Researcher: The target is the ribosomal silencing factor RsfS from Bacteroidota: MNDKTRTLTDAIVRAMQDKKAARIVSLDLGSLDGSICDTFVICNADSTTQVAAIAAGVEEGTVKELGEKPWRVQGLDNALWVAMDYGDVMVHVFQTEMRDFYRLEELWADAPATEYTSEY

The starting nanobody is: EVQLVESGGGVVQPGGSLRLSCAASGFTISDHVVYWYRQAAGIERELIASILLLDLTLYVDSVKGRFTISRDNSENTMYLQMNSLRAEDTGLYYCAAAELFVEEPPTYWGQGTLVTVSS

Folding the sequences together gives this model.
């Protein structure tokens, strides 16, 4: 993970922690052949209101700390699954049941993962 | 009336290529997460490729670099291009689609198309 990617990932994780996101994980996809980006940062929350708040907090945090905005955002309207594309880093904020349903984690089970502590 | 129908399976030699198609009817494929699964005899069905939000494509390690998932929204069809096929790729290949942005999303499955890789 290069310094830029690490700095961006750290800011995203801090914003997730500040909004009390659950199950915060980063996946290092750059170690895998054919990967389309270097890193996923994934979390969930039990309500769509909290999912939306986390997504907003991530964007606000990366703008404040780094001047970085996501290139694209999808799913914010109903906040069941919000994807935020920063290029080399992609953020996924799930409502809790949706995280288990789409099986996203099965496709990268071999990627090195870092789990982050929520303060609960 | 909702259907996913796979086609393009067949017998191919090791190192060969096949293109699988999965045509959707009764729903709009662009509103769904789309998947390819495969099942070898005596083994659980395994997820091998997906197109997610933002057209993100993901693959399991065993097929990376050899298989390409894609979709053509104007034809309401998704594809799996399989290159450099190996004997262990033999199995029944299923497409699936899960509706986005709804609670308790329904998942739709195809009937499967058989791929046999043998000399």
């Amino acid at each position: 993970m290069n310094d830029k990617t690490r700095t961006l990932t750290d800011a995203i994780v801090r914003a997730m922690q500040d909004k009390k996101a659950a199950r915060i994980v980063s996946l290092d996809l750059g170690s895998l052949d054919g990967s389309i980006c270097d890193t996923f940062v994934i979390c969930n929350a039990d309500s769509t209101t909290q999912v939306a708040a986390i997504a907003a907090g991530v964007e606000e945090g990366t703008v404040k700390e780094l001047g970085e905005k996501p290139w694209r955002v999808q799913g914010l309207d109903n906040a069941l699954w919000v994807a935020m594309d920063y290029g080399d880093v992609m953020v996924h904020v799930f409502q809790t049941e949706m995280r288990d349903f789409y099986r996203l984690e099965e496709l990268w089970a071999d990627a090195p993962a870092t789990e982050y502590t929520s303060e609960y | 009336e909702v259907q996913l129908v796979e086609s393009g399976g067949g017998v191919v030699q090791p190192g060969g290529s096949l293109r699988l198609s999965c045509a959707a009817s009764g729903f709009t494929i662009s509103d769904h997460v789309v998947y390819w699964y495969r099942q070898a005899a005596g083994i659980e069905r395994e997820l091998i490729a997906s197109i997610l939000l933002l057209d993100l494509t993901l693959y399991v390690d065993s097929v990376k670099g050899r298989f390409t998932i894609s979709r053509d929204n104007s034809e309401n069809t998704m594809y799996l291009q399989m290159n450099s096929l190996r004997a262990e790729d033999t199995g029944l290949y299923y497409c699936a689609a899960a509706e986005l942005f709804v609670e308790e999303p329904p998942t739709y499955w195809g009937q499967g198309t058989l791929v046999t890789v043998s000399s």

All structures and binding effects here are computed estimates, untested by experiment.

Numbering each chain sequentially, binder alanine 98, in CDR3, rests against target Phe101 and Tyr102. Is the alanine 98 to serine variant predicted to bind more strongly or more weakly?

Modeller: Far more weakly. No reliable bound structure emerges, but a hydroxyl may be costly to bury against those aromatic rings.

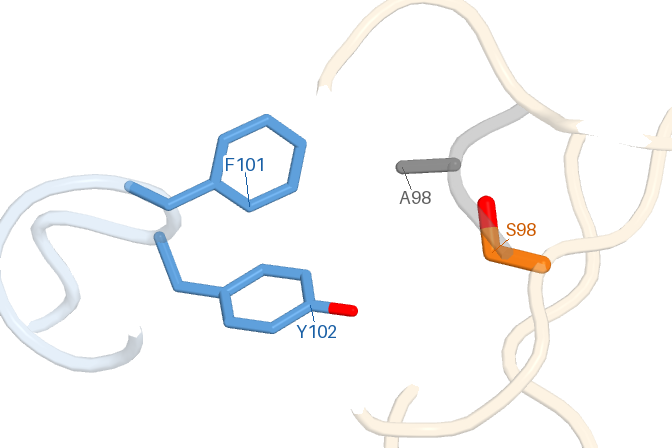
Alanine 98 to serine, with the old side chain gray, the new one orange, and target Phe101 and Tyr102 blue. Throughout, dashed lines are the polar contacts of just the one model drawn; some don't hold up in repeat predictions, and the text doesn't count them.

Researcher: Binder leucine 53, in CDR2, contacts target Gln74, Trp81 and Ala83. What does changing leucine 53 to phenylalanine do?

Modeller: It greatly impairs predicted binding. The binder's placement becomes uncertain, and the ring may be too bulky here.

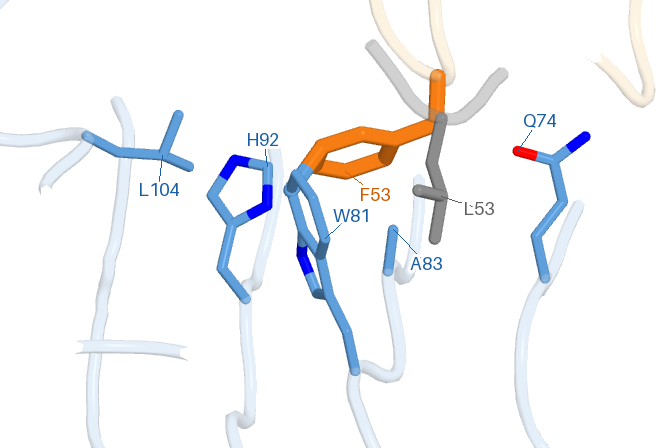
Leucine 53 to phenylalanine, beside target Gln74, Trp81 and Ala83.

Researcher: In CDR3, glutamate 103 lies against target Leu80. Is glutamate 103 to alanine beneficial, detrimental or neutral?

Modeller: Strongly detrimental in the prediction, with no dependable pose. Alanine may be too short to cover target Leu80, though losing the charge could also matter.

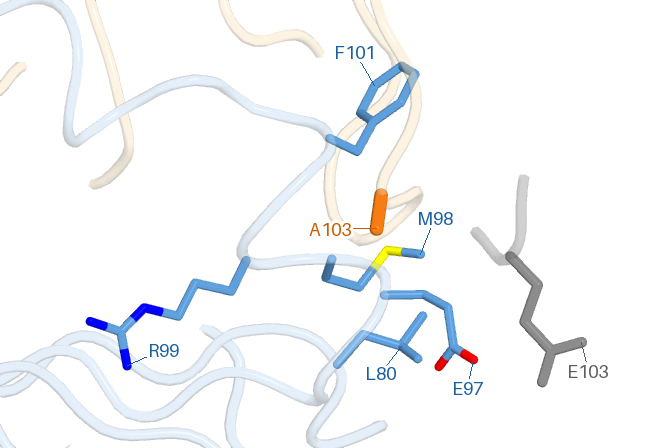
Glutamate 103 to alanine, overlaid on the parent's pose near target Leu80, Met98 and Arg99.

Researcher: Back beside target Gln74, Trp81 and Ala83, does changing binder leucine 53 to glutamine give better affinity than the parent sequence has?

Modeller: No, predicted affinity is far poorer. The complex is too uncertain to read contacts from, but a polar amide probably suits this largely nonpolar patch poorly.

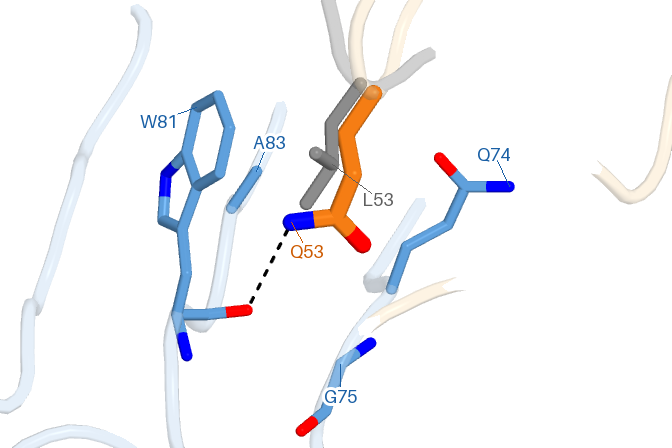
Leucine 53 to glutamine, near target Gln74, Gly75, Trp81 and Ala83.

Researcher: Against those same three target residues, does leucine 53 to proline weaken binding?

Modeller: Yes, modelled binding drops sharply, and no trustworthy arrangement appears. Proline shortens the side chain and constrains the backbone, which this parent sequence may be unable to absorb.

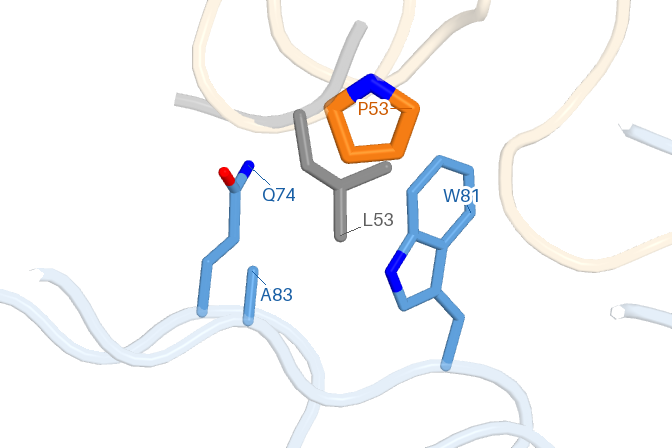
Leucine 53 to proline, beside target Gln74, Trp81 and Ala83.

Researcher: CDR2 leucine 54 makes backbone hydrogen bonds to target Arg72 and Gln74, and touches both, plus Ala83 and Met90. Is the leucine 54 to glycine variant stronger or weaker?

Modeller: It is predicted to be much weaker, with its position on the target unresolved. Glycine removes the side chain and probably loosens the hydrogen-bonding backbone.

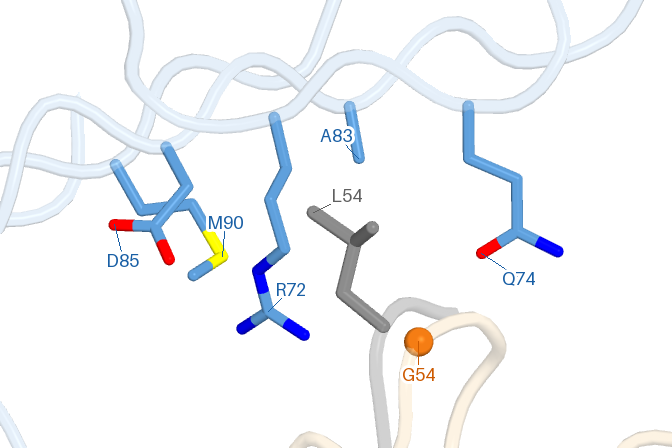
Leucine 54 to glycine, overlaid on the parent's pose near target Arg72, Gln74, Ala83 and Met90.

Researcher: CDR3 proline 106 has no consistent contact with the target. What does proline 106 to glutamate do to binding?

Modeller: It greatly enhances predicted binding, and this variant becomes the parent sequence. The glutamate only grazes target Phe101, so contacts do not explain the gain. Replacing proline might let the loop settle more favorably.

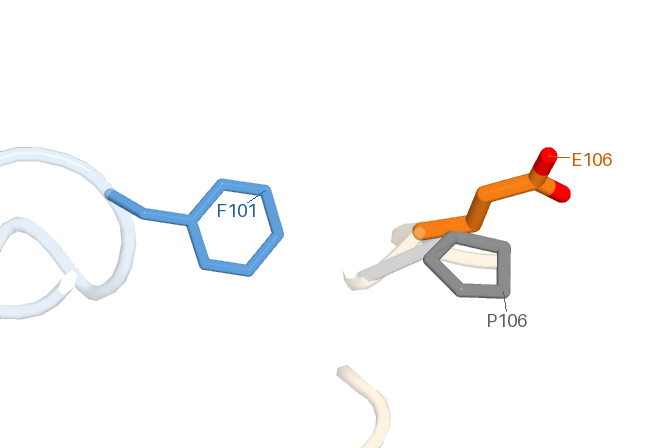
Proline 106 to glutamate, near target Phe101.

Researcher: In this new parent, binder leucine 53 still meets target Gln74, Trp81 and Ala83. Is leucine 53 to phenylalanine beneficial, detrimental or neutral here?

Modeller: It is computed to be highly detrimental. The ring keeps all three neighbors, but binder Leu54 loses its backbone hydrogen bond to target Gln74. Binder Phe101 also leaves that glutamine, and binder Glu103 leaves target Leu80. The extra bulk seems to displace other parts of the interface.

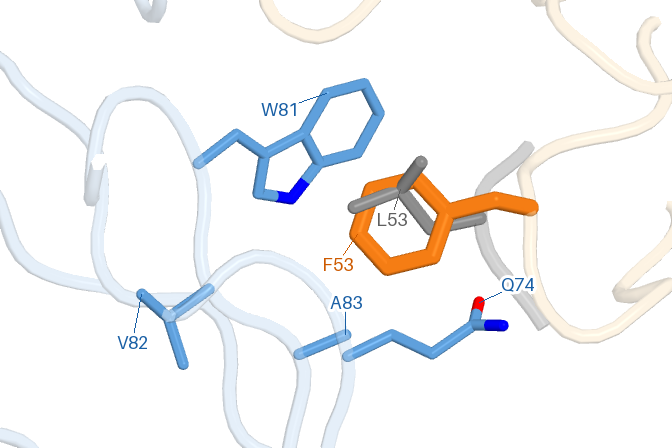
Leucine 53 to phenylalanine, among target Gln74, Trp81, Val82 and Ala83.

Researcher: CDR2 leucine 52 sits against target Trp81 and Leu104. Does leucine 52 to isoleucine give better affinity?

Modeller: Yes, predicted affinity is better, and the change is carried forward. Isoleucine touches the same pair, while binder Tyr37 gains a hydrogen bond to target Arg103. Branching nearer the backbone may seat the binder more snugly.

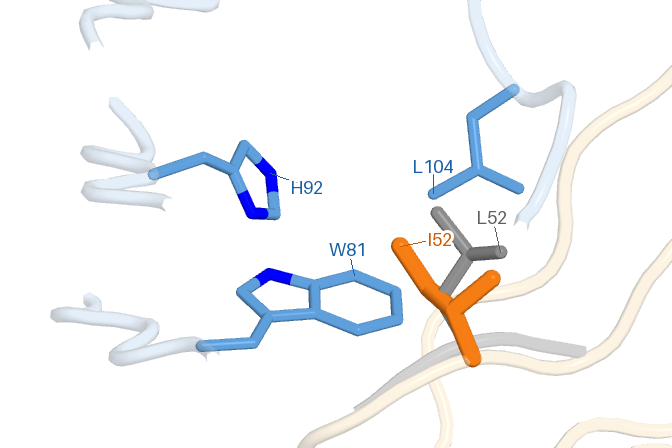
Leucine 52 to isoleucine, beside target Trp81, His92 and Leu104.

Researcher: CDR2 leucine 58 nestles against target Phe40, Leu107 and Trp108. Does leucine 58 to arginine weaken binding?

Modeller: Yes, it is expected to. Arginine forms a salt bridge with target Asp110 and a hydrogen bond to the backbone of target Leu107, but gives up Phe40. Nearby packing shifts, and binder Tyr35 and Tyr37 lose their hydrogen bonds to target Tyr102 and Arg103. The new polar contacts apparently cannot repay the disturbance around this hydrophobic patch.

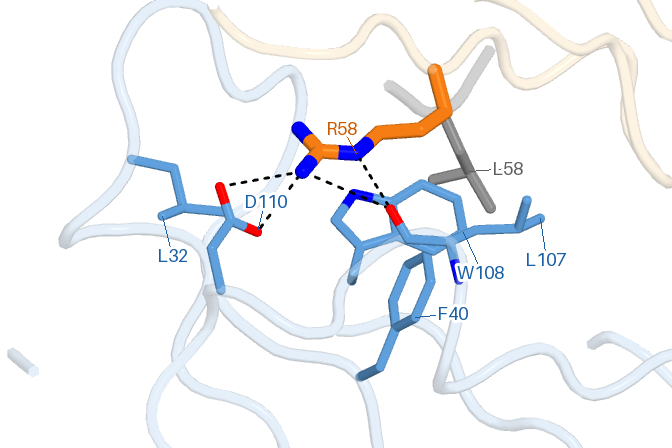
Leucine 58 to arginine, near target Phe40, Leu107, Trp108 and Asp110.

Researcher: CDR2 leucine 56 currently touches target Met90. Is the leucine 56 to threonine variant a stronger or weaker binder?

Modeller: Stronger, by prediction, so it becomes the parent sequence. Threonine rests on target Phe40, and binder Leu54 picks up target Met90, although binder Phe101 loses its packing against target Asn78. A smaller residue may give the loop room to settle.

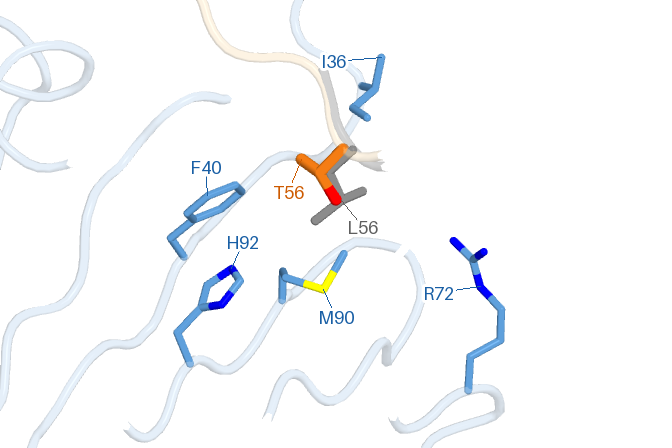
Leucine 56 to threonine, near target Ile36, Phe40 and Met90.

Researcher: CDR3 glutamate 99 hydrogen-bonds through its backbone to target Tyr102. What effect does glutamate 99 to isoleucine have?

Modeller: It leaves modelled binding essentially unchanged, so glutamate stays. The hydrogen bond persists, and because it uses the backbone, the side chain probably matters little.

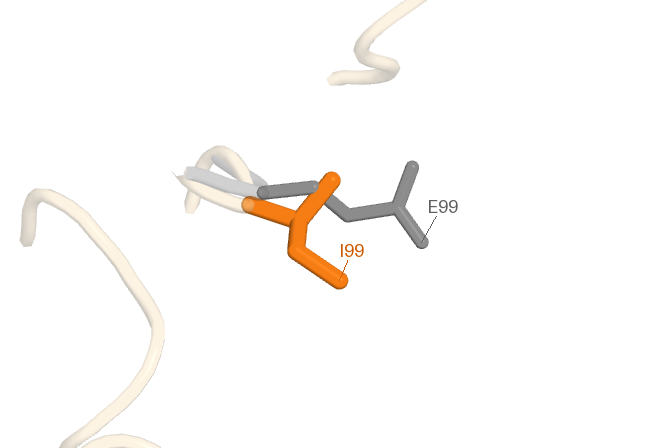
Glutamate 99 to isoleucine, with no target residue close enough to be drawn.

Researcher: With three changes now in the parent sequence, binder leucine 53 still contacts target Gln74, Trp81 and Ala83. Is leucine 53 to proline beneficial, detrimental or neutral in this setting?

Modeller: Neutral in the prediction, and leucine is kept. Proline touches only Trp81 of the three, but binder Leu54 gains target Met84 and binder Phe101 gains target Trp81. The same change was very costly in the starting sequence, so the improved interface may now compensate for it.

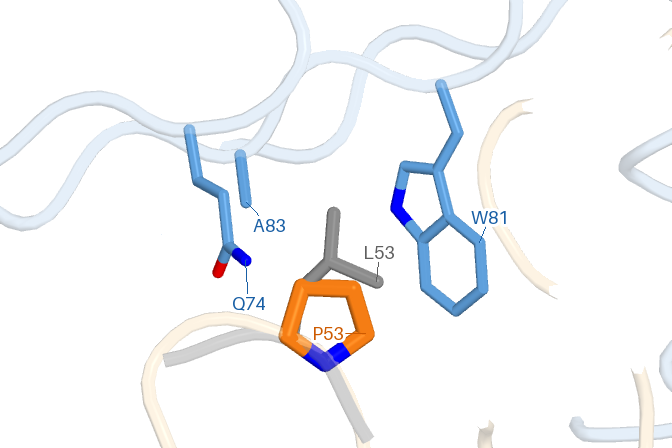
Leucine 53 to proline, facing target Gln74, Trp81 and Ala83.

Researcher: CDR3 proline 105 lies on target Met98 and Phe101. Does proline 105 to methionine improve affinity?

Modeller: No, computed affinity is poorer. Methionine keeps both neighbors and adds target Tyr102, while binder Phe101 regains packing against target Asn78, so contacts do not account for the loss. Proline's rigidity may help shape the loop here.

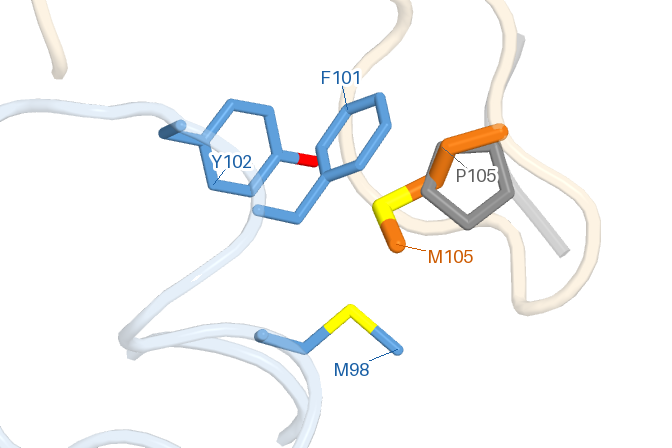
Proline 105 to methionine, beside target Met98, Phe101 and Tyr102.

Researcher: CDR3 valine 102 only brushes target Asn78, Leu80 and Met98. Does valine 102 to asparagine weaken binding?

Modeller: No, predicted binding looks unaffected, and valine remains. Asparagine makes the same glancing contacts, and binder Phe101 again leans on target Asn78. Such a peripheral position probably tolerates either polarity.

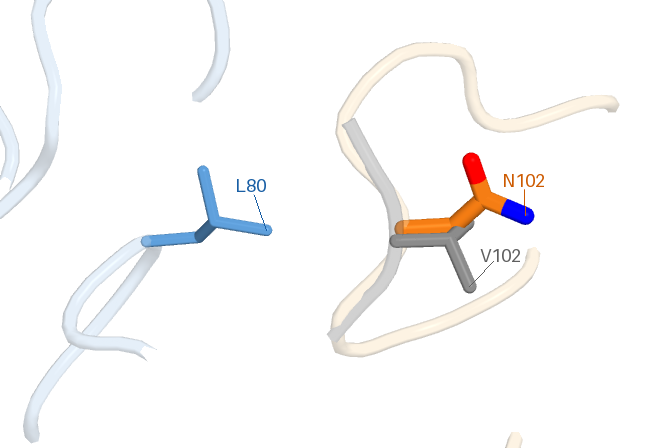
Valine 102 to asparagine, near target Leu80.

Researcher: CDR3 leucine 100 presses against target Trp81 and Tyr102. Is the leucine 100 to isoleucine variant stronger or weaker?

Modeller: Neither. It is predicted to be about on par with the parent sequence and is not adopted. Isoleucine reaches both rings, suggesting that either hydrophobic shape serves.

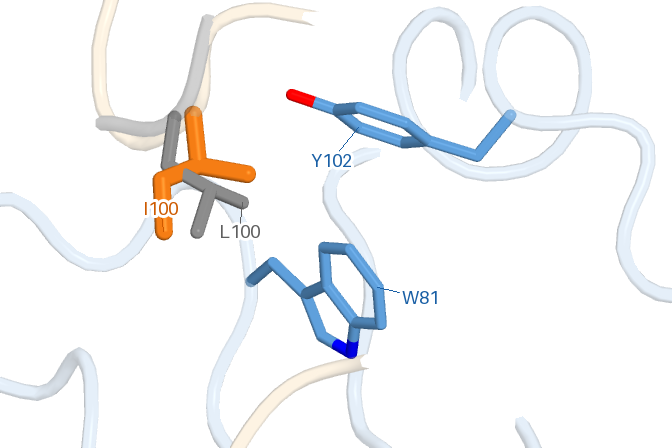
Leucine 100 to isoleucine, beside target Trp81 and Tyr102.

Researcher: Binder threonine 56 rests on target Phe40. What does threonine 56 to phenylalanine do?

Modeller: It leaves expected binding about the same, so threonine stays. The ring contacts target Cys37, Phe40 and Met90. Small size alone therefore cannot explain threonine's advantage over leucine. Contact with Phe40, which both replacements make, may matter more.

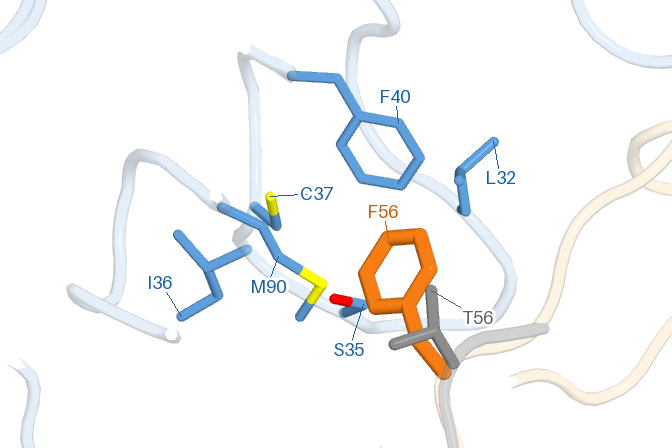
Threonine 56 to phenylalanine, among target Ile36, Cys37, Phe40 and Met90.

Researcher: Binder isoleucine 52 touches target Trp81 and Leu104. Is reverting isoleucine 52 to leucine beneficial, detrimental or neutral?

Modeller: Detrimental to predicted binding. Leucine has the same neighbors, so the contacts offer no explanation, but both directions of this swap favor isoleucine, perhaps for its shape.

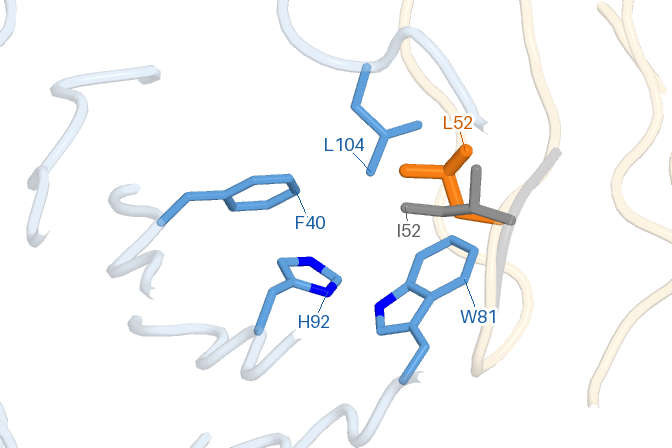
Isoleucine 52 to leucine, near target Phe40, Trp81, His92 and Leu104.

Researcher: Which variant ranks highest overall?

Modeller: The one combining proline 106 to glutamate, leucine 52 to isoleucine and leucine 56 to threonine. Its interface is modelled with confidence, and it is predicted to bind far better than the starting nanobody.

Its sequence is: EVQLVESGGGVVQPGGSLRLSCAASGFTISDHVVYWYRQAAGIERELIASIILLDTTLYVDSVKGRFTISRDNSENTMYLQMNSLRAEDTGLYYCAAAELFVEEPETYWGQGTLVTVSS

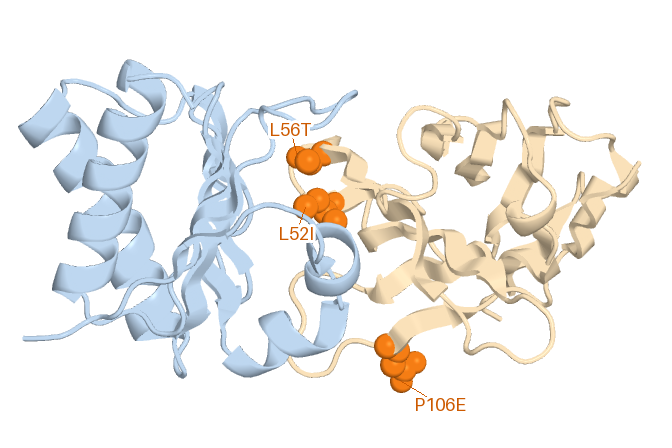
The whole final complex, with the target pale blue, the binder pale orange, and binder Ile52, Thr56 and Glu106 as orange spheres.

Researcher: What does this target want from a binder?

Modeller: The predictions favor well-fitted nonpolar side chains over the target's aromatic residues, supported by backbone hydrogen bonds to target Arg72, Gln74, Asn78 and Tyr102. In CDR2, that means isoleucine at 52 against target Trp81 and Leu104, leucines at 53 and 54 around target Gln74 and Ala83, and leucine at 58 against target Phe40, Leu107 and Trp108. Position 56 accepts threonine or phenylalanine.

In CDR3, they favor alanine at 98 against target Phe101 and Tyr102, leucine or isoleucine at 100, glutamate at 103 and proline at 105. Glutamate is much preferred to proline at 106 despite little direct contact, while 99 and 102 each tolerate a change in polarity.

They argue against serine at 98, phenylalanine or glutamine at 53, arginine at 58, methionine at 105, and trimming the side chains at 54 or 103. Proline at 53 is tolerated only in the improved sequence, so a change has to be judged in the binder that will carry it.